The binder covers a patch of strands on a PepSY domain-containing protein, together with neighbouring loops and a stretch of helix. It is a nanobody, with three binding loops (CDR1, CDR2 and CDR3) on a supporting framework. Every structure and outcome here is a computed view of the interface, not a laboratory measurement.

Target sequence: MSFTHAANETSSIRTPAGQSLSLGDSYADMQSRMHLSPSSMITHELQEGKNRYLAMDYTYEVENMLYTITIVNDRVKKIEWLNTDQDMQTKITKQ

Starting nanobody: EVQLVESGGGVVQPGGSLRLSCVASRIDYILLVTAWYRQTPGNQRDWLATITITGRTRYADSVKGRFTVSRDNAKNTVYLQMNSLRPEDTALYYCRDLVNDYWGQGTLVTVSS

The predicted pose of the binder on its target:
């Protein structure tokens, strides 16, 4: 039921090397622009409407940020981020 | 559907030690970012420590120096080593997956003479 601690979705990120990675970029673009080995790689099925796709989640940890980039059919389908300091912030009621 | 499972709680005297463990209910679910919390009756859950898949850690000031969070990637298990336990550490201890917001049922730690 909580929404405050799930990873956040975005359309683009600035990579550690200072480049941009966006939805629709290729796997090769991700590999070259992240310029890091992923910390995790997980395969799962992704469903959109009636269609089911093989998805690969690549997770990168950069300091306090965790990025998960989902590749489907050689393209960046989804980009997620999580600030690993988020747990301290859950006790702060901000407006 | 994934649940986390804590273990290792029990009764210990002040000054004692316990090691808690956290695993996922599914063996194929990789713990990427895991945090430990505790809760006393009538209070909200307090954050204690966080560990990431690469081993980056953070601690609440109240437990820094006494508690150590660690992980064994081969076993996909996260641990909380609790040393120099005090009566105020008595609580229900939870692990939480920060990526997908999964919780465990909690494991009880009682520190009393």
């Amino acid at each position: 039921m909580s929404f405050t601690h799930a990873a956040n979705e975005t359309s683009s990120i600035r990579t550690p090397a200072g480049q941009s990675l966006s939805l629709g970029d290729s796997y090769a673009d991700m590999q070259s622009r992240m310029h890091l080995s992923p910390s995790s790689m997980i395969t799962h099925e992704l469903q959109e409407g009636k269609n089911r796709y093989l998805a690969m989640d690549y997770t990168y940890e950069v300091e306090n940020m965790l990025y998960t980039i989902t590749i489907v059919n050689d393209r960046v389908k989804k980009i997620e981020w999580l600030n690993t300091d988020q747990d301290m912030q859950t006790k702060i009621t901000k407006q | 559907e994934v649940q986390l499972v804590e273990s290792g709680g029990g009764v210990v005297q002040p000054g004692g030690s316990l090691r808690l463990s956290c695993v996922a209910s599914r063996i194929d679910y990789i713990l990427l970012v895991t945090a430990w919390y505790r809760q006393t009756p009538g209070n909200q859950r307090d954050w204690l420590a966080t560990i990431t898949i690469t081993g980056r850690t953070r601690y609440a000031d109240s437990v820094k120096g006494r508690f150590t969070v660690s992980r064994d990637n081969a076993k996909n298990t996260v641990y909380l080593q609790m040393n120099s336990l005090r009566p105020e550490d008595t609580a229900l201890y939870y692990c939480r997956d920060l990526v997908n917001d999964y919780w465990g049922q909690g494991t009880l730690v009682t520190v009393s003479s």

Numbering runs sequentially along each chain rather than by an antibody scheme. Residues belong to the binder unless marked as the target's. Each trial makes replacements in the parent sequence, the best design up to that point.

## Trial 1

How should Thr50Leu/Arg58His/Arg96Lys rank against the parent sequence? Far below it in predicted binding, with no reliable placement on the target. In the parent's CDR2, Thr50 hydrogen-bonds to target Asp87 and Arg58 forms a salt bridge with target Asp85. Leucine lacks the hydroxyl, and histidine is shorter and mostly uncharged, so both links may be at risk. Arg96, in CDR3, only grazes target His5.

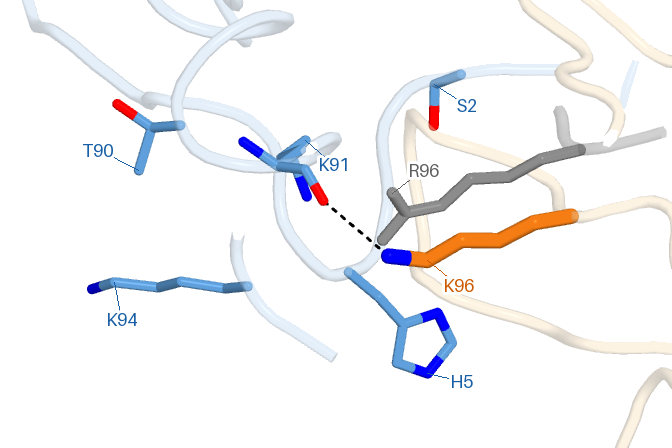
Arg96Lys near target His5 and Lys91, with the old side chain gray, the new one orange and target residues blue. Dashes in these pictures mark polar contacts in a single prediction; the text follows the consensus of the predictions, so the two can differ.

## Trial 2

How does Thr50Asn/Arg58Tyr/Leu98Met fare? Far worse in the prediction, which finds no dependable pose. Asparagine keeps position 50 polar, and Leu98 in CDR3 has only faint contacts to lose. As in trial 1, the charge facing target Asp85 is removed, a plausible but unisolated cause.

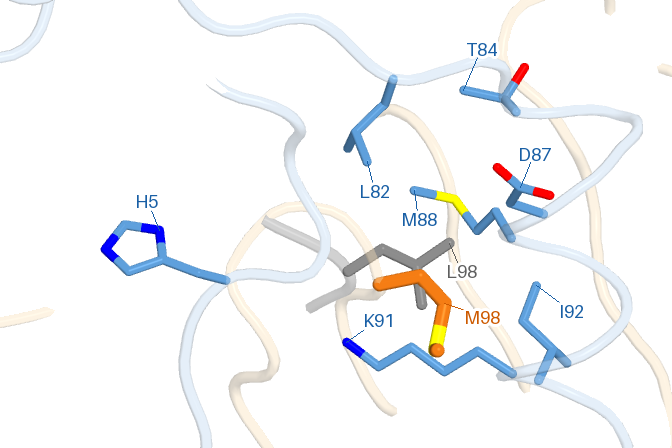
Leu98Met with target His5, Leu82, Asp87 and Met88.

## Trial 3

Does Thr50Val/Arg96Asp weaken the interaction? No, it is predicted to tighten, and both replacements are carried forward. Val50 gives up the hydrogen bond to target Asp87 and just brushes target Thr84, while Asp96 still grazes target His5. The pose shifts: Arg58 gains hydrogen bonds to the target backbone at Thr84 and Gln86, and Leu98 settles against target Met88. The benefit seems to come from this reseating.

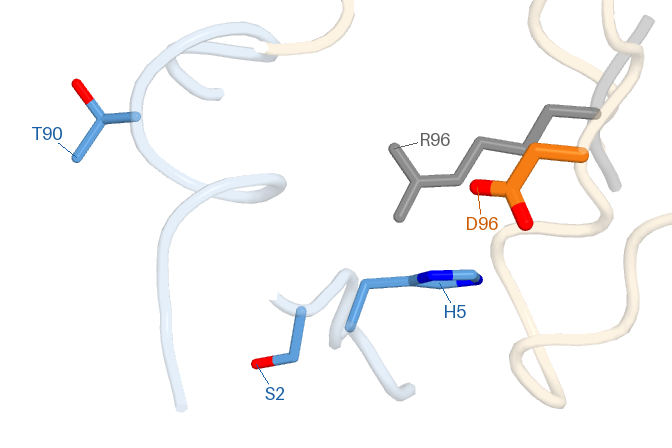
Arg96Asp with target Ser2, His5 and Thr90.

## Trial 4

In what direction would Leu32Tyr/Ile53Leu/Asp96Arg move binding? Sharply downward in the prediction, with no trustworthy pose. In the parent sequence, Leu32 (CDR1) lies lightly against target Ser40 and Thr59, and Ile53 (CDR2) against target Ser39, Ser40 and Glu61. Asp96 is equally marginal, so these contacts do not explain the drop.

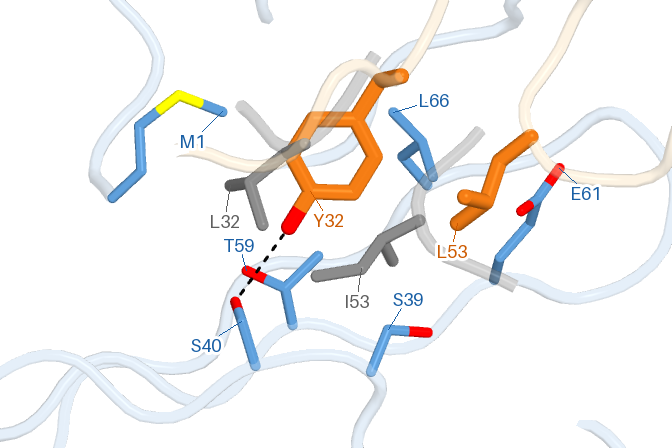
Leu32Tyr and Ile53Leu with target Ser39, Ser40, Thr59 and Glu61.

## Trial 5

If only Leu32Tyr/Asp96Arg is introduced, how does affinity compare? It is predicted to be much lower, again without a settled pose. Ile53Leu is therefore not needed for the loss. The bulkier ring or the reversed charge may disturb this parent's fit, but the two are not separated.

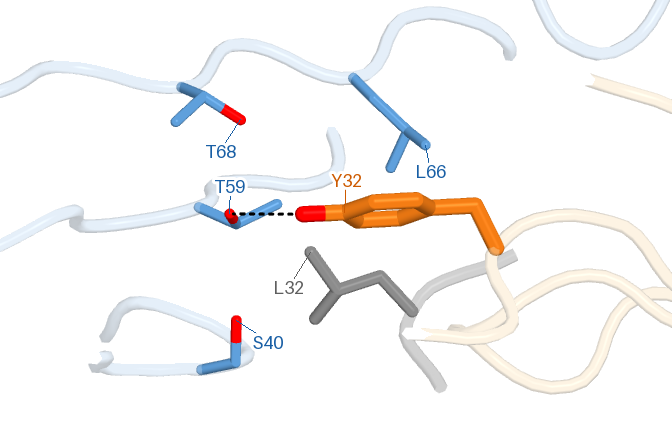
Leu32Tyr with target Ser40, Thr59, Leu66 and Thr68.

## Trial 6

Does Thr52Lys/Leu98Arg/Asp101Gln hurt binding? Yes, predicted binding suffers badly, and the placement becomes uncertain. Thr52 in CDR2 hydrogen-bonds to target Glu61 and nestles against it and target Thr84; lysine offers a complementary charge but may be too long. CDR3 also risks the contacts of Leu98 with target His5 and Met88, and of Asp101 with target Thr4.

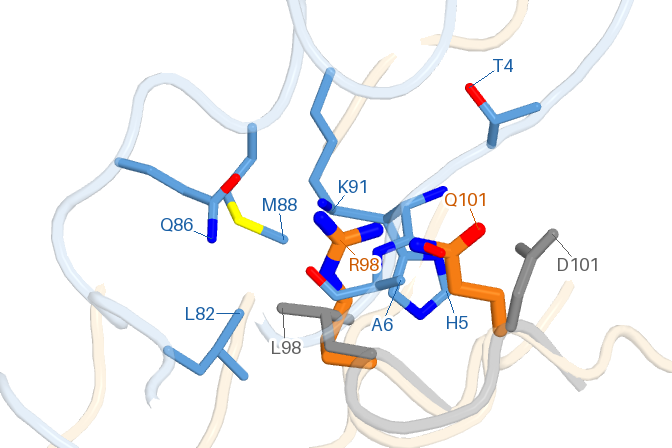
Leu98Arg and Asp101Gln, laid onto the parent's pose, with target Thr4, His5 and Met88.

## Trial 7

Where should Asp96Arg/Leu98Ser/Val99Lys rank? Above the parent sequence in predicted binding, so all three are kept. The restored Arg96 now forms a salt bridge with target Asp87 and a hydrogen bond to the backbone of target His5. Lys99 retains valine's backbone hydrogen bond with target Ala7, lies along target Thr68 and adds a salt bridge with target Glu80.

Ser98 makes only light contacts, and Arg58 trades its backbone hydrogen bonds for contact with target Met88. Pairing two acidic target residues probably outweighs the losses, and the smaller serine may give Arg96 room.

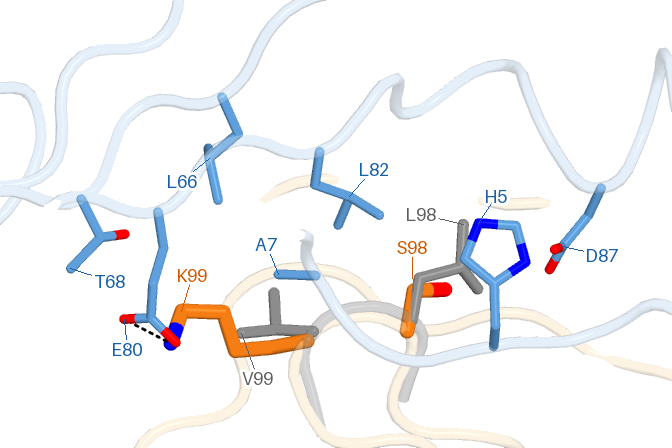
Leu98Ser and Val99Lys with target Ala7, Thr68, Glu80 and Asp87.

## Trial 8

How does Leu32Tyr/Ala35Asn/Ile53Leu fare? Better, by prediction, and it becomes the parent sequence. Three glancing contacts grow firmer: Tyr32 hydrogen-bonds to target Ser40 and rests on target Thr59, Asn35 in CDR1 presses against target Asp87, and Leu53 meets target Ser39. Lys99 also reaches target Leu66, while Asp101 loses a hydrogen bond to target Thr4.

Tyr32, Leu53 and Arg96 all appear in the poorly ranked trial 4. Their value seems to depend on some combination of Asn35, Ser98 and Lys99.

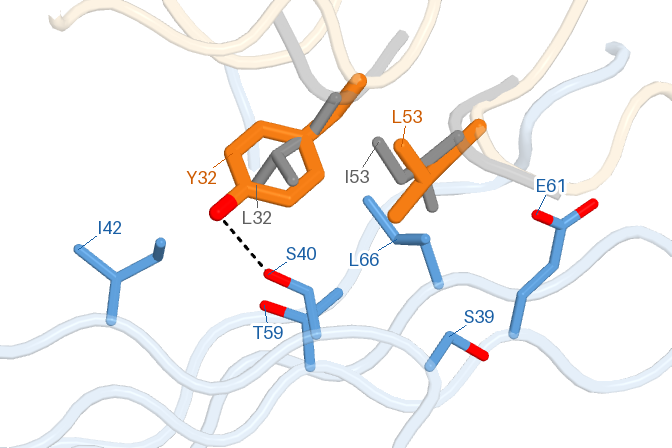
Leu32Tyr and Ile53Leu with target Ser39, Ser40, Ile42 and Thr59.

## Trial 9

Does Arg96Ser/Lys99Arg/Asp101Asn weaken the interaction? Yes, greatly, in a prediction that yields no reliable pose. Serine cannot replace the salt bridge from Arg96 to target Asp87, a likely cost. Arginine at 99 keeps the charge facing target Glu80 but changes its shape, and Asp101, resting on target Ala6, is neutralized.

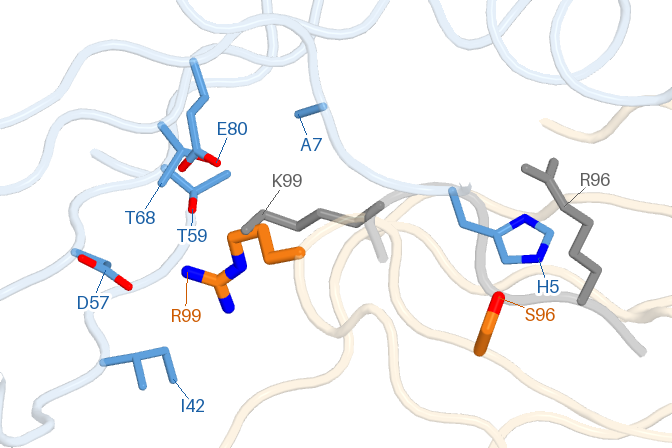
Lys99Arg and Arg96Ser with target His5, Ala7, Thr68 and Glu80.

## Trial 10

Which way would Tyr32Phe/Arg96Lys move binding? Steeply downward as modelled, leaving the pose unresolved. Phenylalanine lacks the hydroxyl for bonding to target Ser40. Lysine stays positive but may not span target Asp87 and the His5 backbone as arginine's broad tip does. Either conservative change could be responsible.

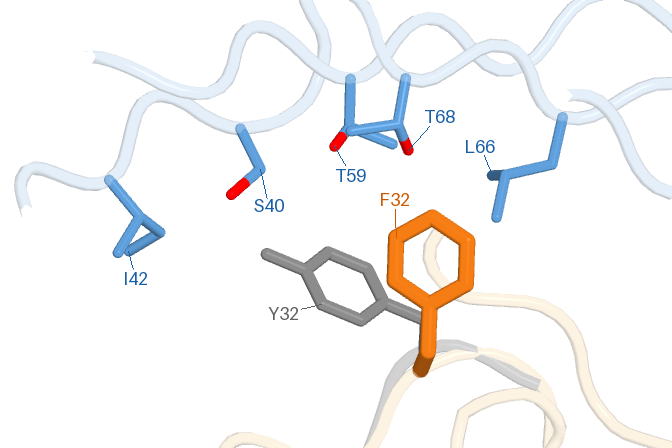
Tyr32Phe, laid onto the parent's pose, with target Ser40, Ile42 and Thr59.

## Trial 11

Imagine the parent sequence with Ile30Leu/Asn35Lys/Arg56Tyr: how would its affinity compare? It is expected to be far lower, with no convincing placement. Arg56 in CDR2 lies along target Glu63 and Asn64 and pairs with target Asp85, a salt bridge tyrosine cannot make. Lys35 may crowd target Asp87, and Leu30 in CDR1 reshapes the side chain touching target Ile42.

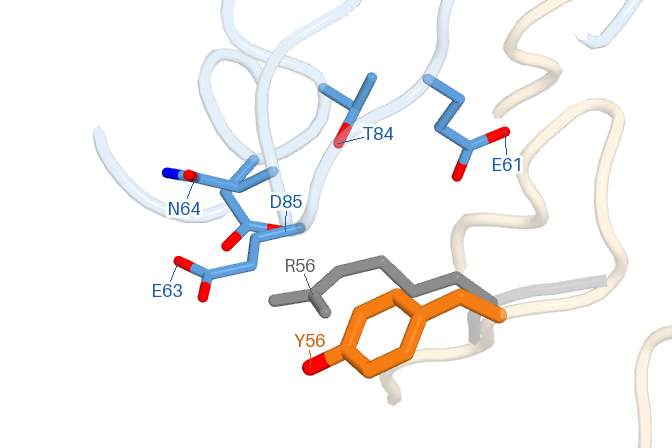
Arg56Tyr, laid onto the parent's pose, with target Glu63, Asn64 and Asp85.

## Trial 12

Is Asn35Phe/Thr52Arg harmful to binding? Yes, severely so in the prediction, and no firm pose emerges. A large nonpolar ring replaces the amide beside target Asp87, and a long side chain replaces the threonine fitted against target Glu61 and Thr84. Crowding at either site is plausible.

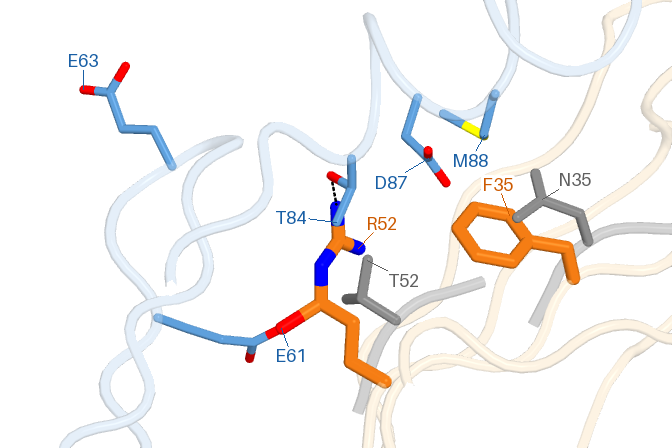
Thr52Arg and Asn35Phe with target Glu61, Thr84 and Asp87.

## Trial 13

How should Val50Ile/Arg96Trp be ranked? Far below the parent sequence in predicted binding. Trp96 leans on target His5 but loses arginine's hydrogen bond and salt bridge, and both Asn35 and the framework residue Tyr37 let go of target Asp87. Ile50 sits closer to target Thr84, and Arg56 and Arg58 gain hydrogen bonds to the target backbone, but these apparently cannot compensate.

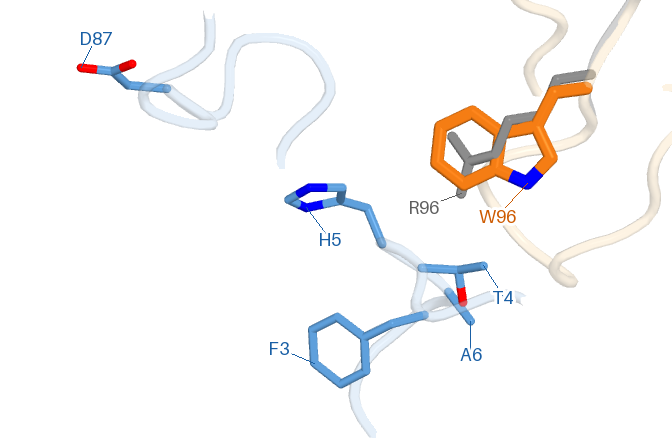
Arg96Trp with target Thr4, His5, Ala6 and Asp87.

## Trial 14

How does Val50Gly/Ser98Gly/Asp101Lys fare? Much worse, according to the prediction. Gly98 loses the hydrogen bond that Ser98 makes to target Asp87 in this parent, and Asn35 and Tyr37 again leave that aspartate. Lys101 abandons target Ala6, and Gly50 only skims target Met88. Val33 and Asn35 pick up contacts with that methionine, yet the disrupted polar cluster probably matters more.

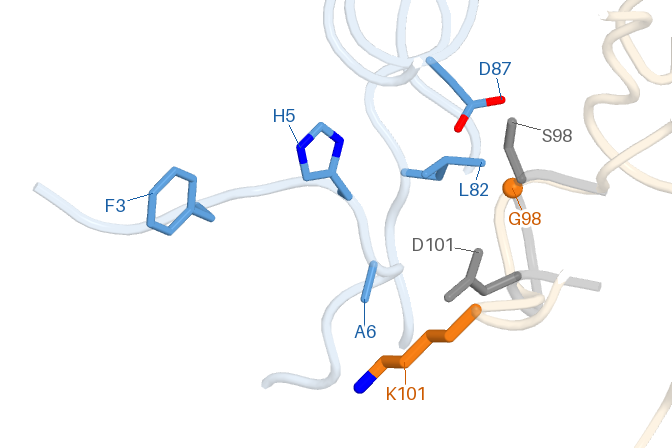
Ser98Gly and Asp101Lys with target His5, Ala6 and Asp87.

## Trial 15

Does Ile30Asn/Thr52Arg/Arg58Lys loosen the interaction? Yes, the predicted loss is large and the pose uncertain. Asn30 puts a polar group by the nonpolar target Ile42, and Lys58 shortens the reach to target Asp85 and Met88. As in trials 6 and 12, a long basic residue at 52 accompanies a steep drop, though never as the sole replacement.

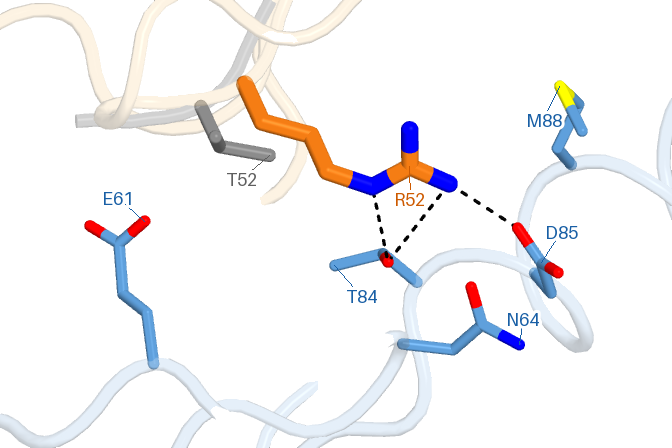
Thr52Arg with target Glu61, Asn64 and Thr84.

## Trial 16

In what direction would Val33Ala/Asn35Ala move binding? Far downward in the prediction, with no dependable pose. Val33 in CDR1 fits against target Leu82 and Thr84, and Asn35 against target Asp87; alanines would probably leave gaps. Earlier parents tolerate Ala35, which casts suspicion on Val33Ala, although their other residues differ.

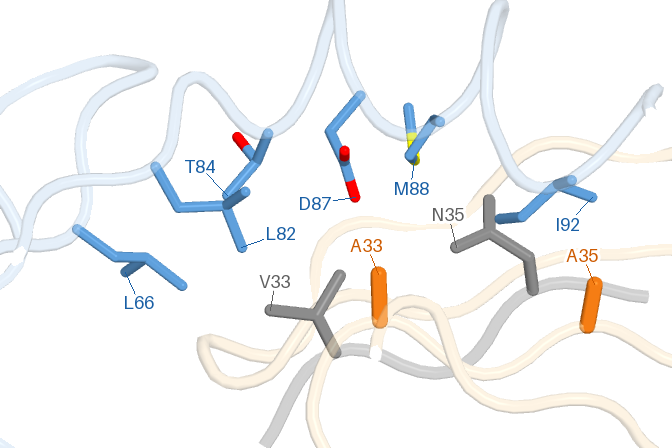
Val33Ala and Asn35Ala with target Leu82, Thr84 and Asp87.

## What this target wants

The best design comes from trial 8 and carries Leu32Tyr/Ala35Asn/Thr50Val/Ile53Leu/Leu98Ser/Val99Lys. Its modelled interface is confident, and it is predicted to bind far better than the starting nanobody.

Final sequence: EVQLVESGGGVVQPGGSLRLSCVASRIDYILYVTNWYRQTPGNQRDWLAVITLTGRTRYADSVKGRFTVSRDNAKNTVYLQMNSLRPEDTALYYCRDSKNDYWGQGTLVTVSS

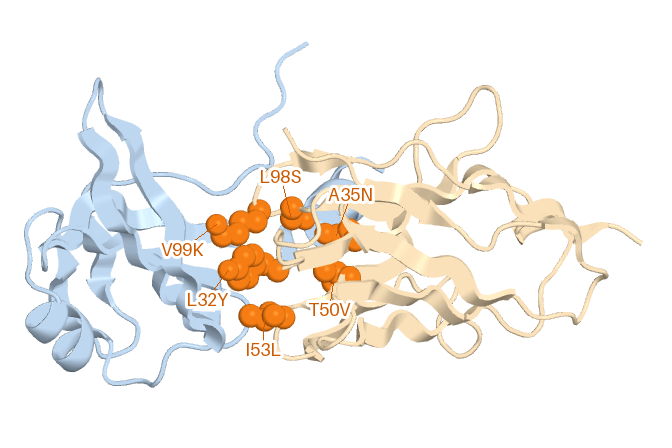
The final complex, with the target pale blue, the binder pale orange and side chains that differ from the start as orange spheres.

The predictions favor well-placed partners for the target's acidic residues. Target Asp87 is surrounded by Arg96, the hydroxyls of Tyr37 and Ser98, and the side chains of Asn35 and Trp47. Arg56 and Arg58 pair with target Asp85, and Lys99 with target Glu80, while target Glu61 takes hydrogen bonds from the compact Thr52 and Thr54. In the framework, Asp46 pairs with target Lys91.

They also favor nonpolar side chains at 30, 33 and 53, against target Ile42, Leu82 and Ser39 respectively, and a tyrosine at 32 to reach target Ser40. Position 50 appears not to need a hydrogen bond.

The changes to avoid, as predicted, are long basic residues at 52, bulky ones at 35, shrinking Val33, replacing Arg56 or Arg58, and stripping target Asp87 of its final partners. Every trial combines replacements, so these preferences are inferences, and each may depend on the surrounding sequence.